# Side-chain changes in a minibinder for a COQ10 START domain protein

The target is the coenzyme Q-binding protein COQ10 START domain-containing protein from a Deltaproteobacteria bacterium.

Target sequence: MADVQQSFSAAIDAPADLCYAAIADFDAYPSWSSPITQIAVLDRHADGLAKRVEFFLDMKLRVVRYILEYTWSPPHRLDWTYGGGDLEDIIGSYVFEPLGAERTQATCSQTVALGFWVPGILRRTLEATALRQSVLEFKAEAERRAAGRRA

Starting binder: GPEREIRELEAQLEVLRRELEGKVAAYLAEYRARKAQEPEDEDETYDGDDVVDDEEDDKILNDLYSHYAAQMAPFERRIEELRALQ

Co-folded model of the target and the binder:
Amino acid sequence: MADVQQSFSAAIDAPADLCYAAIADFDAYPSWSSPITQIAVLDRHADGLAKRVEFFLDMKLRVVRYILEYTWSPPHRLDWTYGGGDLEDIIGSYVFEPLGAERTQATCSQTVALGFWVPGILRRTLEATALRQSVLEFKAEAERRAAGRRA
Amino acid sequence: GPEREIRELEAQLEVLRRELEGKVAAYLAEYRARKAQEPEDEDETYDGDDVVDDEEDDKILNDLYSHYAAQMAPFERRIEELRALQ
């Protein structure tokens, strides 16, 4: 694979178990993840965690559709691989490391193969920028849930 | 034949690709120079050349790509058609 892995980390003011539950709550994604226009869990593992998830994302030029296949390593890690769609390949992971009882270091890593030409420096910039936005939006959502739980 | 037509179309695409690469590189060089002149934000530190965290700059880069993508699309479609014929 010629594409470069991108990673972004953020400290989240929420417990790790809340972060893990929030990232697994795919039906809620359209309410907080700005590029996601539709999402559907296609099937689930025996334990009820999503296995294949269909995403419709609004990239500025077009809506892209793809399926990700999830592998869960509770309580701190999940991974996804490409299940098909409008792009060529996607592989990634989220890791949630406790920093304390109410704080978590969240790290998202992803490699994307677009399947069409983009200047290499632009592709890296767009992918890194989108990844950062995704993690910061998740951080905001996890922190909202943590504040709501406290109330 | 089809192979020659494909090569000619690919040459036209290469011109557009080089133009886009040059404009993106120039824009990002100016972006990095501007960011280097700004006071450091202790709450946000980005080492990579790869992140543009300003909505306006991100839009400019996407619009630049979109402009060239529209110009390249007819050549790409024609190449696809020719390859489907064998």
């Amino acid at each position: 694979m010629a594409d470069v892995q991108q990673s972004f980390s953020a400290a989240i003011d929420a417990p790790a178990d809340l972060c893990y539950a929030a990232i697994a709550d795919f039906d809620a994604y359209p309410s907080w993840s700005s590029p996601i226009t539709q999402i559907a869990v296609l099937d689930r593992h025996a334990d009820g965690l999503a296995k294949r998830v269909e995403f419709f994302l609004d990239m500025k030029l077009r809506v892209v559709r793809y399926i990700l296949e999830y592998t869960w390593s509770p309580p701190h890690r999940l991974d996804w691989t490409y299940g098909g769609g409008d792009l060529e390949d996607i592989i990634g992971s989220y890791v949630f490391e406790p920093l304390g009882a109410e704080r978590t270091q969240a790290t998202c890593s992803q490699t994307v193969a677009l399947g069409f030409w983009v200047p290499g420096i632009l592709r890296r910039t767009l992918e890194a920028t989108a990844l950062r936005q995704s993690v910061l939006e998740f951080k905001a959502e996890a922190e909202r849930r943590a504040a709501g739980r406290r109330a | 034949g089809p192979e020659r037509e494909i090569r000619e179309l690919e040459a036209q695409l290469e011109v557009l690709r080089r133009e886009l690469e040059g404009k993106v590189a120039a824009y990002l060089a100016e972006y990095r120079a501007r960011k280097a002149q700004e006071p450091e934000d202790e709450d946000e530190t980005y080492d990579g050349d790869d992140v543009v965290d300003d909505e306006e700059d991100d839009k400019i880069l996407n619009d630049l790509y979109s402009h060239y993508a529209a110009q390249m699309a007819p050549f790409e479609r024609r190449i696809e058609e020719l390859r489907a014929l064998q």

Nothing here was measured in an experiment: all structures and binding effects are computed predictions.

## The helices and the approach to the strand

What does L20M do to the starting design, the first reference for comparison? Binder Leu20, in the first helix, rests against target Trp117 and Pro119.

Prediction: The modelled interaction gets weaker, and the reference stays. The variant has no reliable bound structure, so its contacts are unknown. Branched leucine may fit this surface better than flexible methionine.

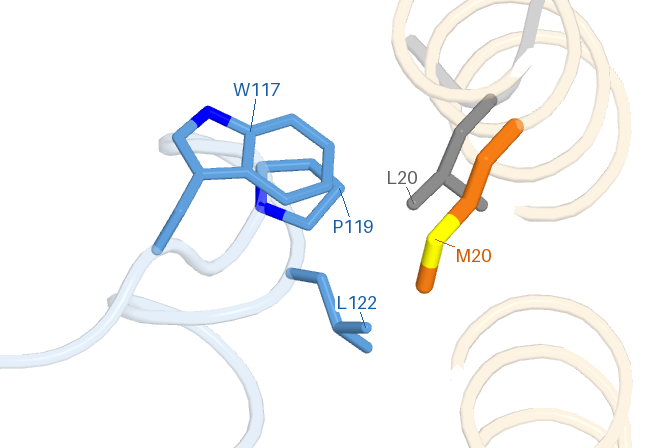
L20M, with the old side chain in gray, the new one in orange, and target Trp117, Pro119 and Leu122 in blue. Each close-up shows one of several predicted models, with close polar atoms joined by dashes; only those that persist from model to model count as bonds in the text.

Binder Asn62, in the second helix, lies against target Lys60. How does N62V fare?

Prediction: This variant is predicted to bind better and becomes the reference. Val62 keeps the Lys60 contact and also reaches target Leu61. A small nonpolar side chain probably suits the patch formed by that leucine and the hydrocarbon stem of the lysine.

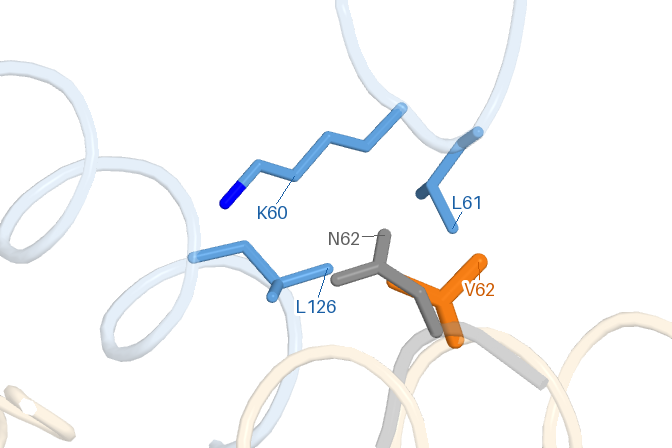
N62V beside target Lys60, Leu61 and Leu126.

In the loop before the binder's strand, Glu44 forms a salt bridge with target Arg132 and touches target Phe8 and Leu136. What happens when E44G removes the side chain?

Prediction: Modelled binding is essentially unchanged, and the reference keeps Glu44. Gly44 makes no lasting contact with the target. The glutamate's contacts may be worth little overall, as is common for salt bridges exposed to water.

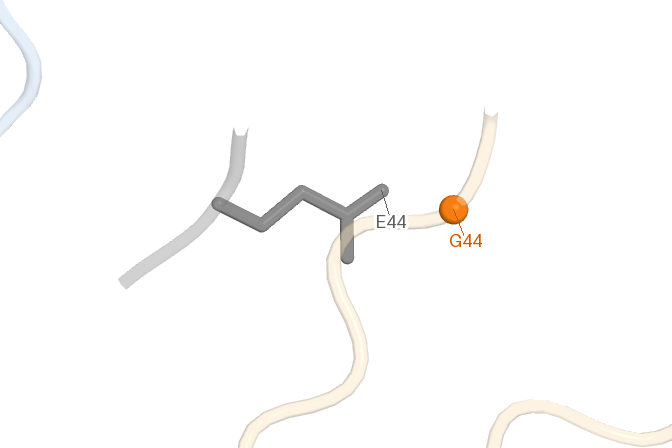
E44G, with the old binder laid onto the new pose and no target residue near enough to draw.

Binder Arg17, in the first helix, lies against target Trp117. What comes of putting an aromatic ring there with R17F?

Prediction: A large predicted loss follows, so Arg17 stays. The variant cannot be placed on the target with confidence. Arginine may offer the tryptophan ring a cation–π interaction, which neutral phenylalanine cannot supply.

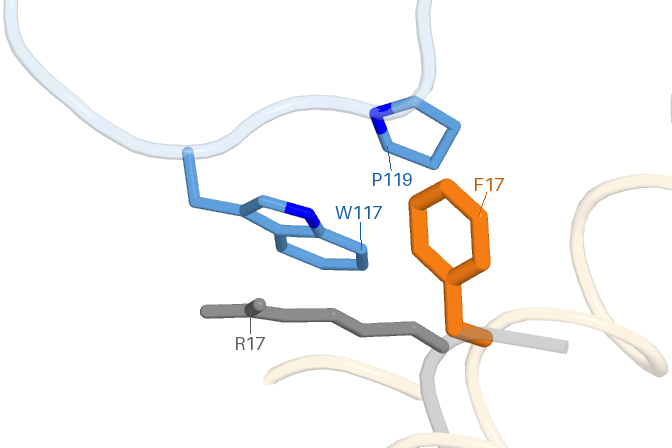
R17F near target Trp117 and Pro119.

And R17W, which replaces the same arginine beside target Trp117 with a larger ring system?

Prediction: The variant is predicted to bind far worse and is set aside. Again no dependable pose emerges. This suggests that arginine's charge or flexibility matters more here than aromatic surface.

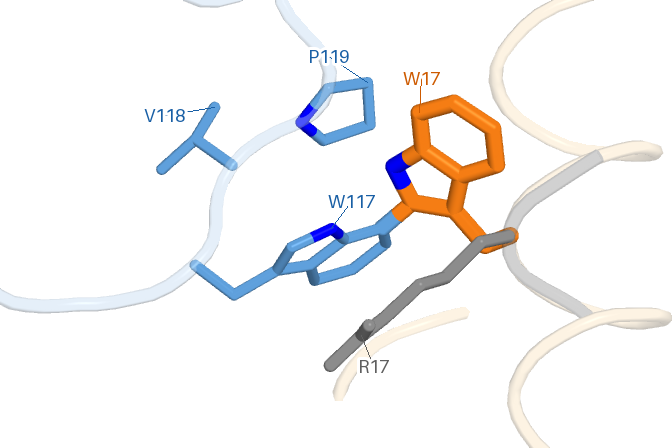
R17W near target Trp117, Val118 and Pro119.

Binder Tyr65, in the second helix, nestles among target Leu61, Val118, Pro119 and Leu122 and hydrogen-bonds to the backbone of target Trp117. What is the effect of Y65R?

Prediction: The modelled interaction gets much weaker, and Tyr65 is kept. The complex is too uncertain to assign new contacts. A likely cause is the exchange of a well-fitted ring for a charged group in a largely nonpolar site.

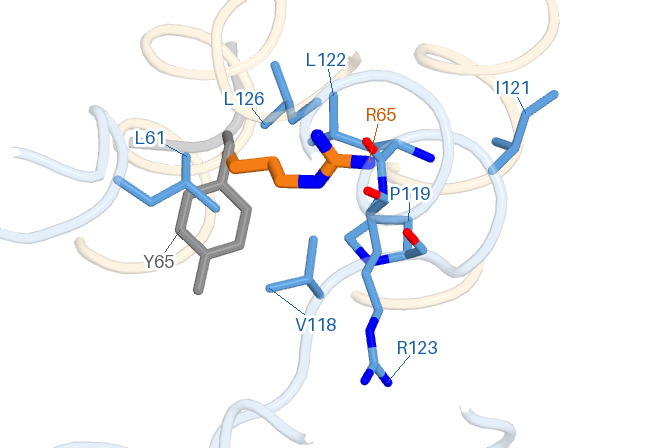
Y65R laid onto the earlier design's pose, among target residues including Leu61, Val118, Pro119 and Leu122.

## The strand and the loop that follows it

Binder Asp50, in the loop, has a backbone hydrogen bond with target Thr125, while binder Ser66, in the second helix, has no consistent target contact in the reference. What does D50G/S66L do?

Prediction: The pair brings a predicted gain, and both changes enter the reference. Gly50 only grazes target Gln6, Ile121, Arg124 and Thr125, and Leu66 just brushes target Leu61. Binder Tyr46 gains contact with target Gln6 and Ala128, including a hydrogen bond to Gln6. Meanwhile binder Val51 leaves Ala128, and binder Val52 loses Thr125 and its backbone hydrogen bond to target Thr129. Glycine may let the loop settle differently and leucine may steady the helix, but neither can be credited alone.

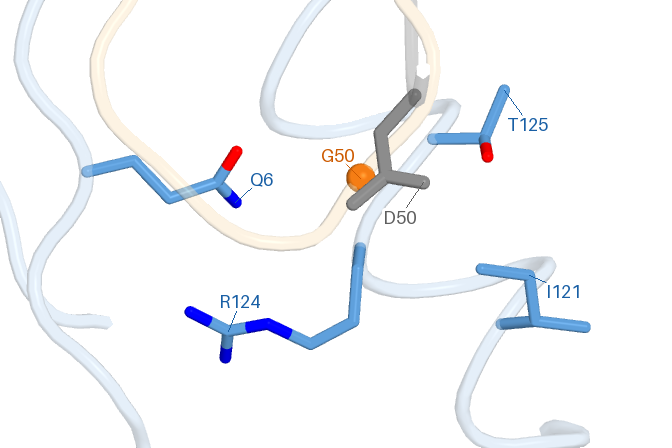
D50G with target Gln6, Ile121, Arg124 and Thr125.

Binder Thr45, in the strand, pairs backbone to backbone with target Ser9, and binder Val52, in the loop, now sits against target Ala128 and Arg132. How does T45K/V52Y compare?

Prediction: Binding is expected to be far worse, and neither change is kept. No trustworthy pose is available. Lysine could support the strand less well, or tyrosine could crowd the loop, but this variant cannot separate the two.

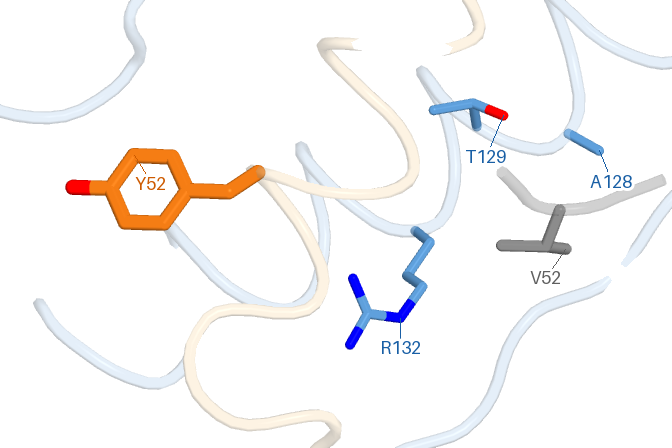
V52Y laid onto the earlier design's pose, beside target Ala128, Thr129 and Arg132.

Binder Val51, in the same loop, touches target Thr125 and has a backbone hydrogen bond with it. What if V51E puts a negative charge there?

Prediction: The predicted loss is large, so Val51 remains. Glu51 forms a salt bridge with target Arg132, but neighboring contacts shift. Binder Val52 moves from target Ala128 and Arg132 back to Thr125 and Thr129, binder Asp53 meets Arg132, and binder Tyr46 no longer rests against target Gln6. The new charge pair apparently cannot make up for losing a nonpolar side chain against the target helix.

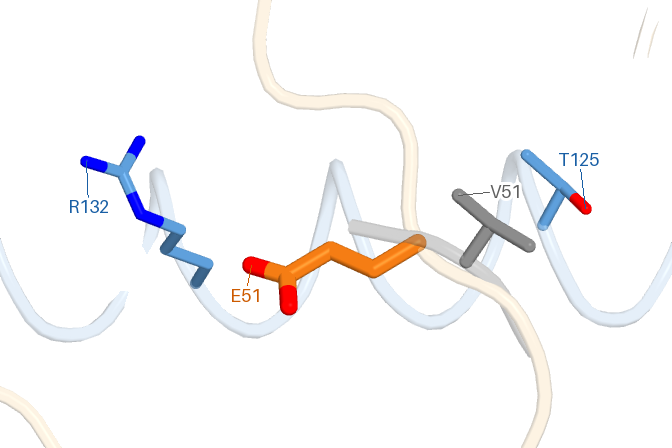
V51E with target Thr125 and Arg132.

## The helical face and the paired strand

What does Y65V do? It puts a small nonpolar residue in place of the binder tyrosine that contacts target Leu61, Val118, Pro119, Leu122 and the Trp117 backbone.

Prediction: The modelled interaction becomes far weaker, and the reference is unchanged. Val65 reaches only target Leu61 and Leu122, the hydrogen bond is gone, and binder Met72 loses Trp117. Together with Y65R, this suggests that the site needs tyrosine's broad ring, its hydroxyl, or both.

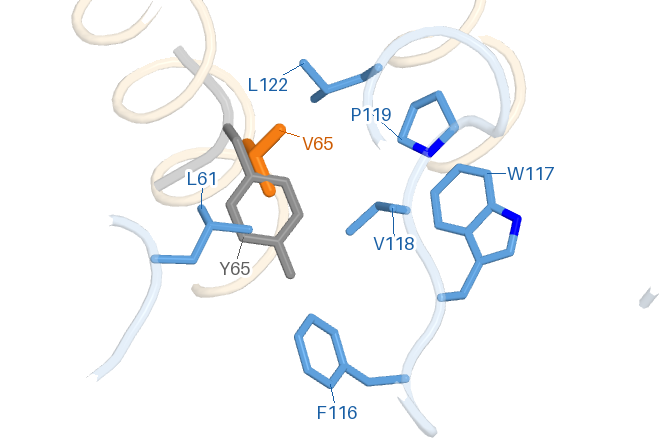
Y65V among target Leu61, Phe116, Trp117, Val118, Pro119 and Leu122.

In the reference, binder Val62 contacts target Lys60, Leu61 and Leu126. How does the much bulkier V62W fare?

Prediction: It is predicted to bind worse, so valine stays. Trp62 keeps both leucines but loses Lys60. Binder Leu66 settles against target Leu61 as binder Tyr65 comes off it, and binder Asp49 loses its salt bridge with target Arg124. Since valine outranks both asparagine and tryptophan, the position seems to suit something nonpolar and compact.

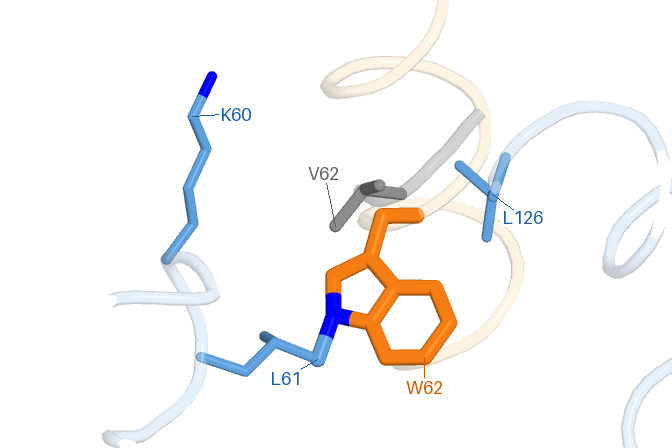
V62W beside target Lys60, Leu61 and Leu126.

What happens when R17L swaps the binder arginine lying on target Trp117 for an aliphatic side chain?

Prediction: The result is a large predicted loss, and Arg17 is retained. Leu17 still touches Trp117, but binder Met72 no longer does, and binder Val51 stops resting on target Thr125. With phenylalanine, tryptophan and leucine all ranking far below arginine, its long, charged side chain probably provides something that nonpolar contact cannot.

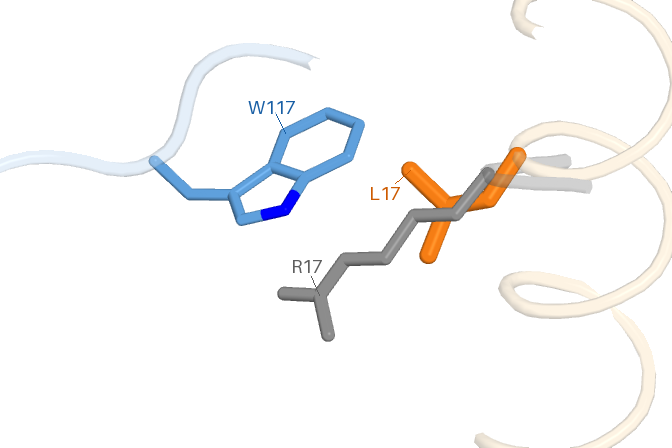
R17L next to target Trp117.

Binder Thr45 joins the strand to target Ser9 through a hydrogen bond between backbones. What does T45L do?

Prediction: Modelled binding weakens sharply, and Thr45 stays. Leu45 only skims target Phe8 and Ser9, without the hydrogen bond. Binder Asp49 loses target Arg124, and binder Val51 loses its backbone bond to target Thr125, although binder Val52 gains contact there. Threonine branches at its β-carbon and favors strands, so it may hold the backbone in shape for pairing.

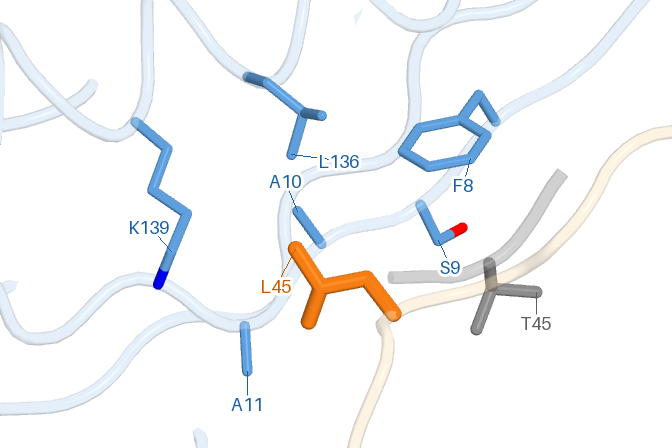
T45L, with the old binder laid onto the new pose, near target residues including Phe8, Ser9 and Leu136.

Binder Met72, in the second helix, reaches target Trp117. What follows from shortening it with M72V?

Prediction: The variant is expected to bind worse and is not carried forward. Val72 has no stable target contact, though binder Tyr68 now touches Trp117. Binder Leu28, Asp58 and Tyr65 lose target Thr125, Leu126 and Pro119, respectively. Valine is probably too short to span the gap, and it is also less suited to a helix.

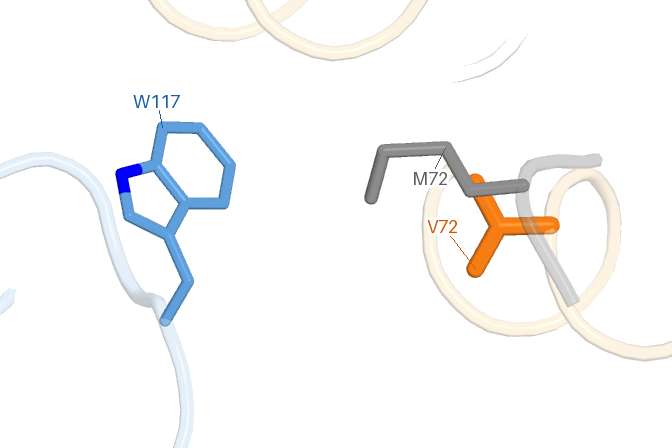
M72V near target Trp117.

## Acidic positions around the interface

Binder Asp49, in the loop, lies against target Arg124 and forms a salt bridge with it. What does the extra methylene of D49E do?

Prediction: The modelled interaction gets weaker, leaving Asp49 in place. Glu49 keeps the salt bridge but leans on target Val4 instead of Arg124. These contacts do not clearly explain the loss.

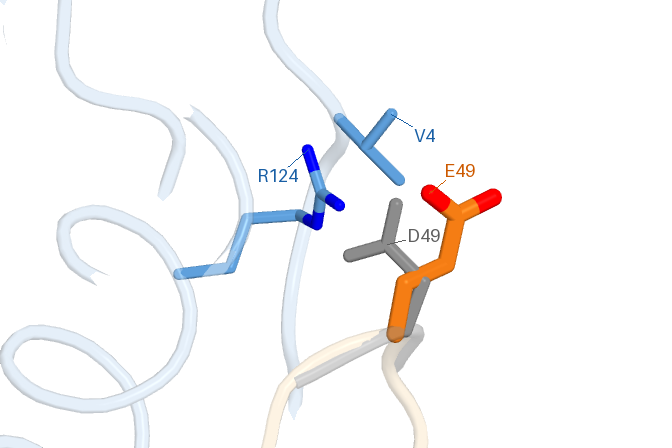
D49E with target Val4 and Arg124.

Binder Asp58, in the second helix, forms a salt bridge with target Lys60 and touches target Leu126 and Thr129. How does the same lengthening, D58E, play out here?

Prediction: There is a predicted gain, and this variant becomes the reference. Glu58 keeps the salt bridge and lies along Lys60, leaving Leu126 and Thr129. Binder Val51 gains target Ala128 and Thr129, and binder Val52 gains target Thr125. Binder Leu28 loses Thr125, while binder Asp43 loses its backbone pairing with target Ala11 and its salt bridge with target Arg103. The longer side chain may meet the lysine more comfortably and leave the loop room to settle.

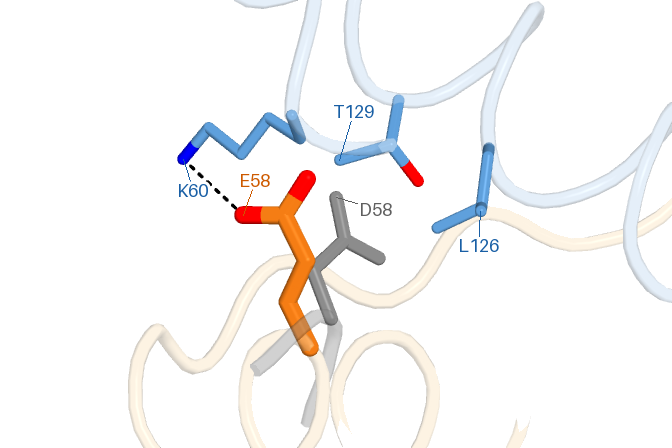
D58E with target Lys60, Leu126 and Thr129.

Binder Asp47, in the strand, rests against target Ser7 and pairs with its backbone. What does reversing the charge with D47K do?

Prediction: This variant is predicted to bind worse, so Asp47 is kept. Lys47 preserves the backbone bond but loses the other contact with Ser7. Binder Asp43 regains target Ala11 and Arg103, and binder Glu44 touches target Leu136. However, binder Val51 loses target Ala128 and Thr129, and binder Val52 loses target Thr125. This partly reverses the shift seen with D58E, hinting that the valine contacts are worth more than those of Asp43.

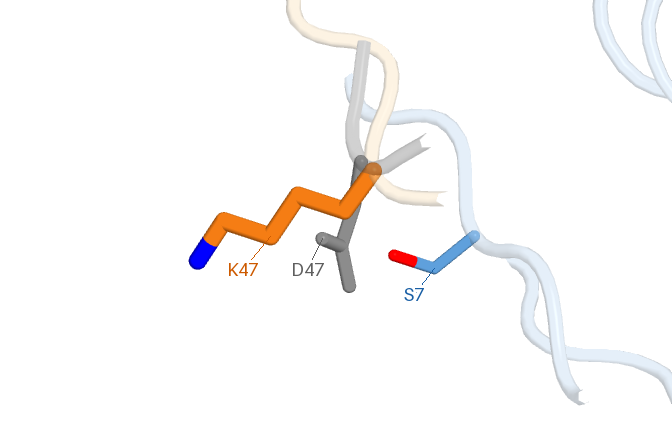
D47K beside target Ser7.

## The interface as a whole

The best design overall carries D50G/D58E/N62V/S66L. It is predicted to bind far better than the start, and its interface is modelled with confidence.

Final binder: GPEREIRELEAQLEVLRRELEGKVAAYLAEYRARKAQEPEDEDETYDGDGVVDDEEDEKILVDLYLHYAAQMAPFERRIEELRALQ

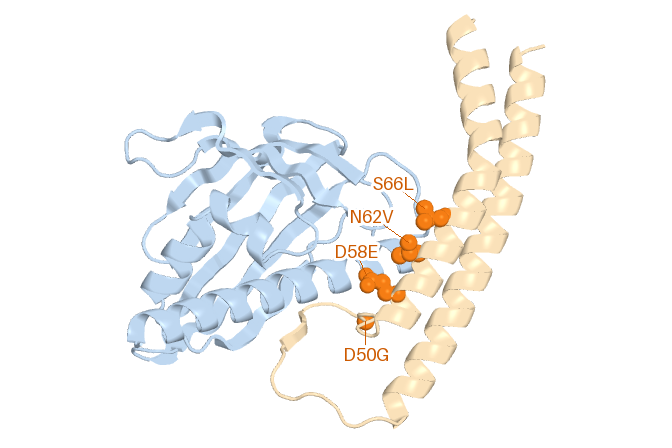
The whole final complex, with the target in pale blue, the binder in pale orange, and side chains that differ from the start as orange spheres.

What does this target want from a binder?

The predictions favor close cover of the target's nonpolar stretch from Trp117 to Leu122. On the binder, that means tyrosine at 65 for its ring and hydrogen bond, arginine at 17, leucine at 20 and the long methionine at 72, supported by Glu21, Val24, Leu28 and Leu61. Beside target Lys60, they favor a compact nonpolar residue at binder position 62 and glutamate over aspartate at 58.

Along the target's strand, the predictions favor binder Thr45 and Asp47 pairing with target Ser9 and Ser7, with binder Tyr46 against target Phe8 and Arg132. In the binder's loop they prefer the short Asp49, and valines at 51 and 52 lie against the target helix. Binder Gly50 and Leu66 are supported only as a pair, and the side chain of binder Glu44 appears dispensable.

The predictions argue against hydrophobic replacements for binder Arg17, arginine or valine at 65, great bulk at 62, a short side chain at 72, leucine at 45 and lysine at 47. They also disfavor trading the nonpolar Val51 for a charge, even one that forms a salt bridge.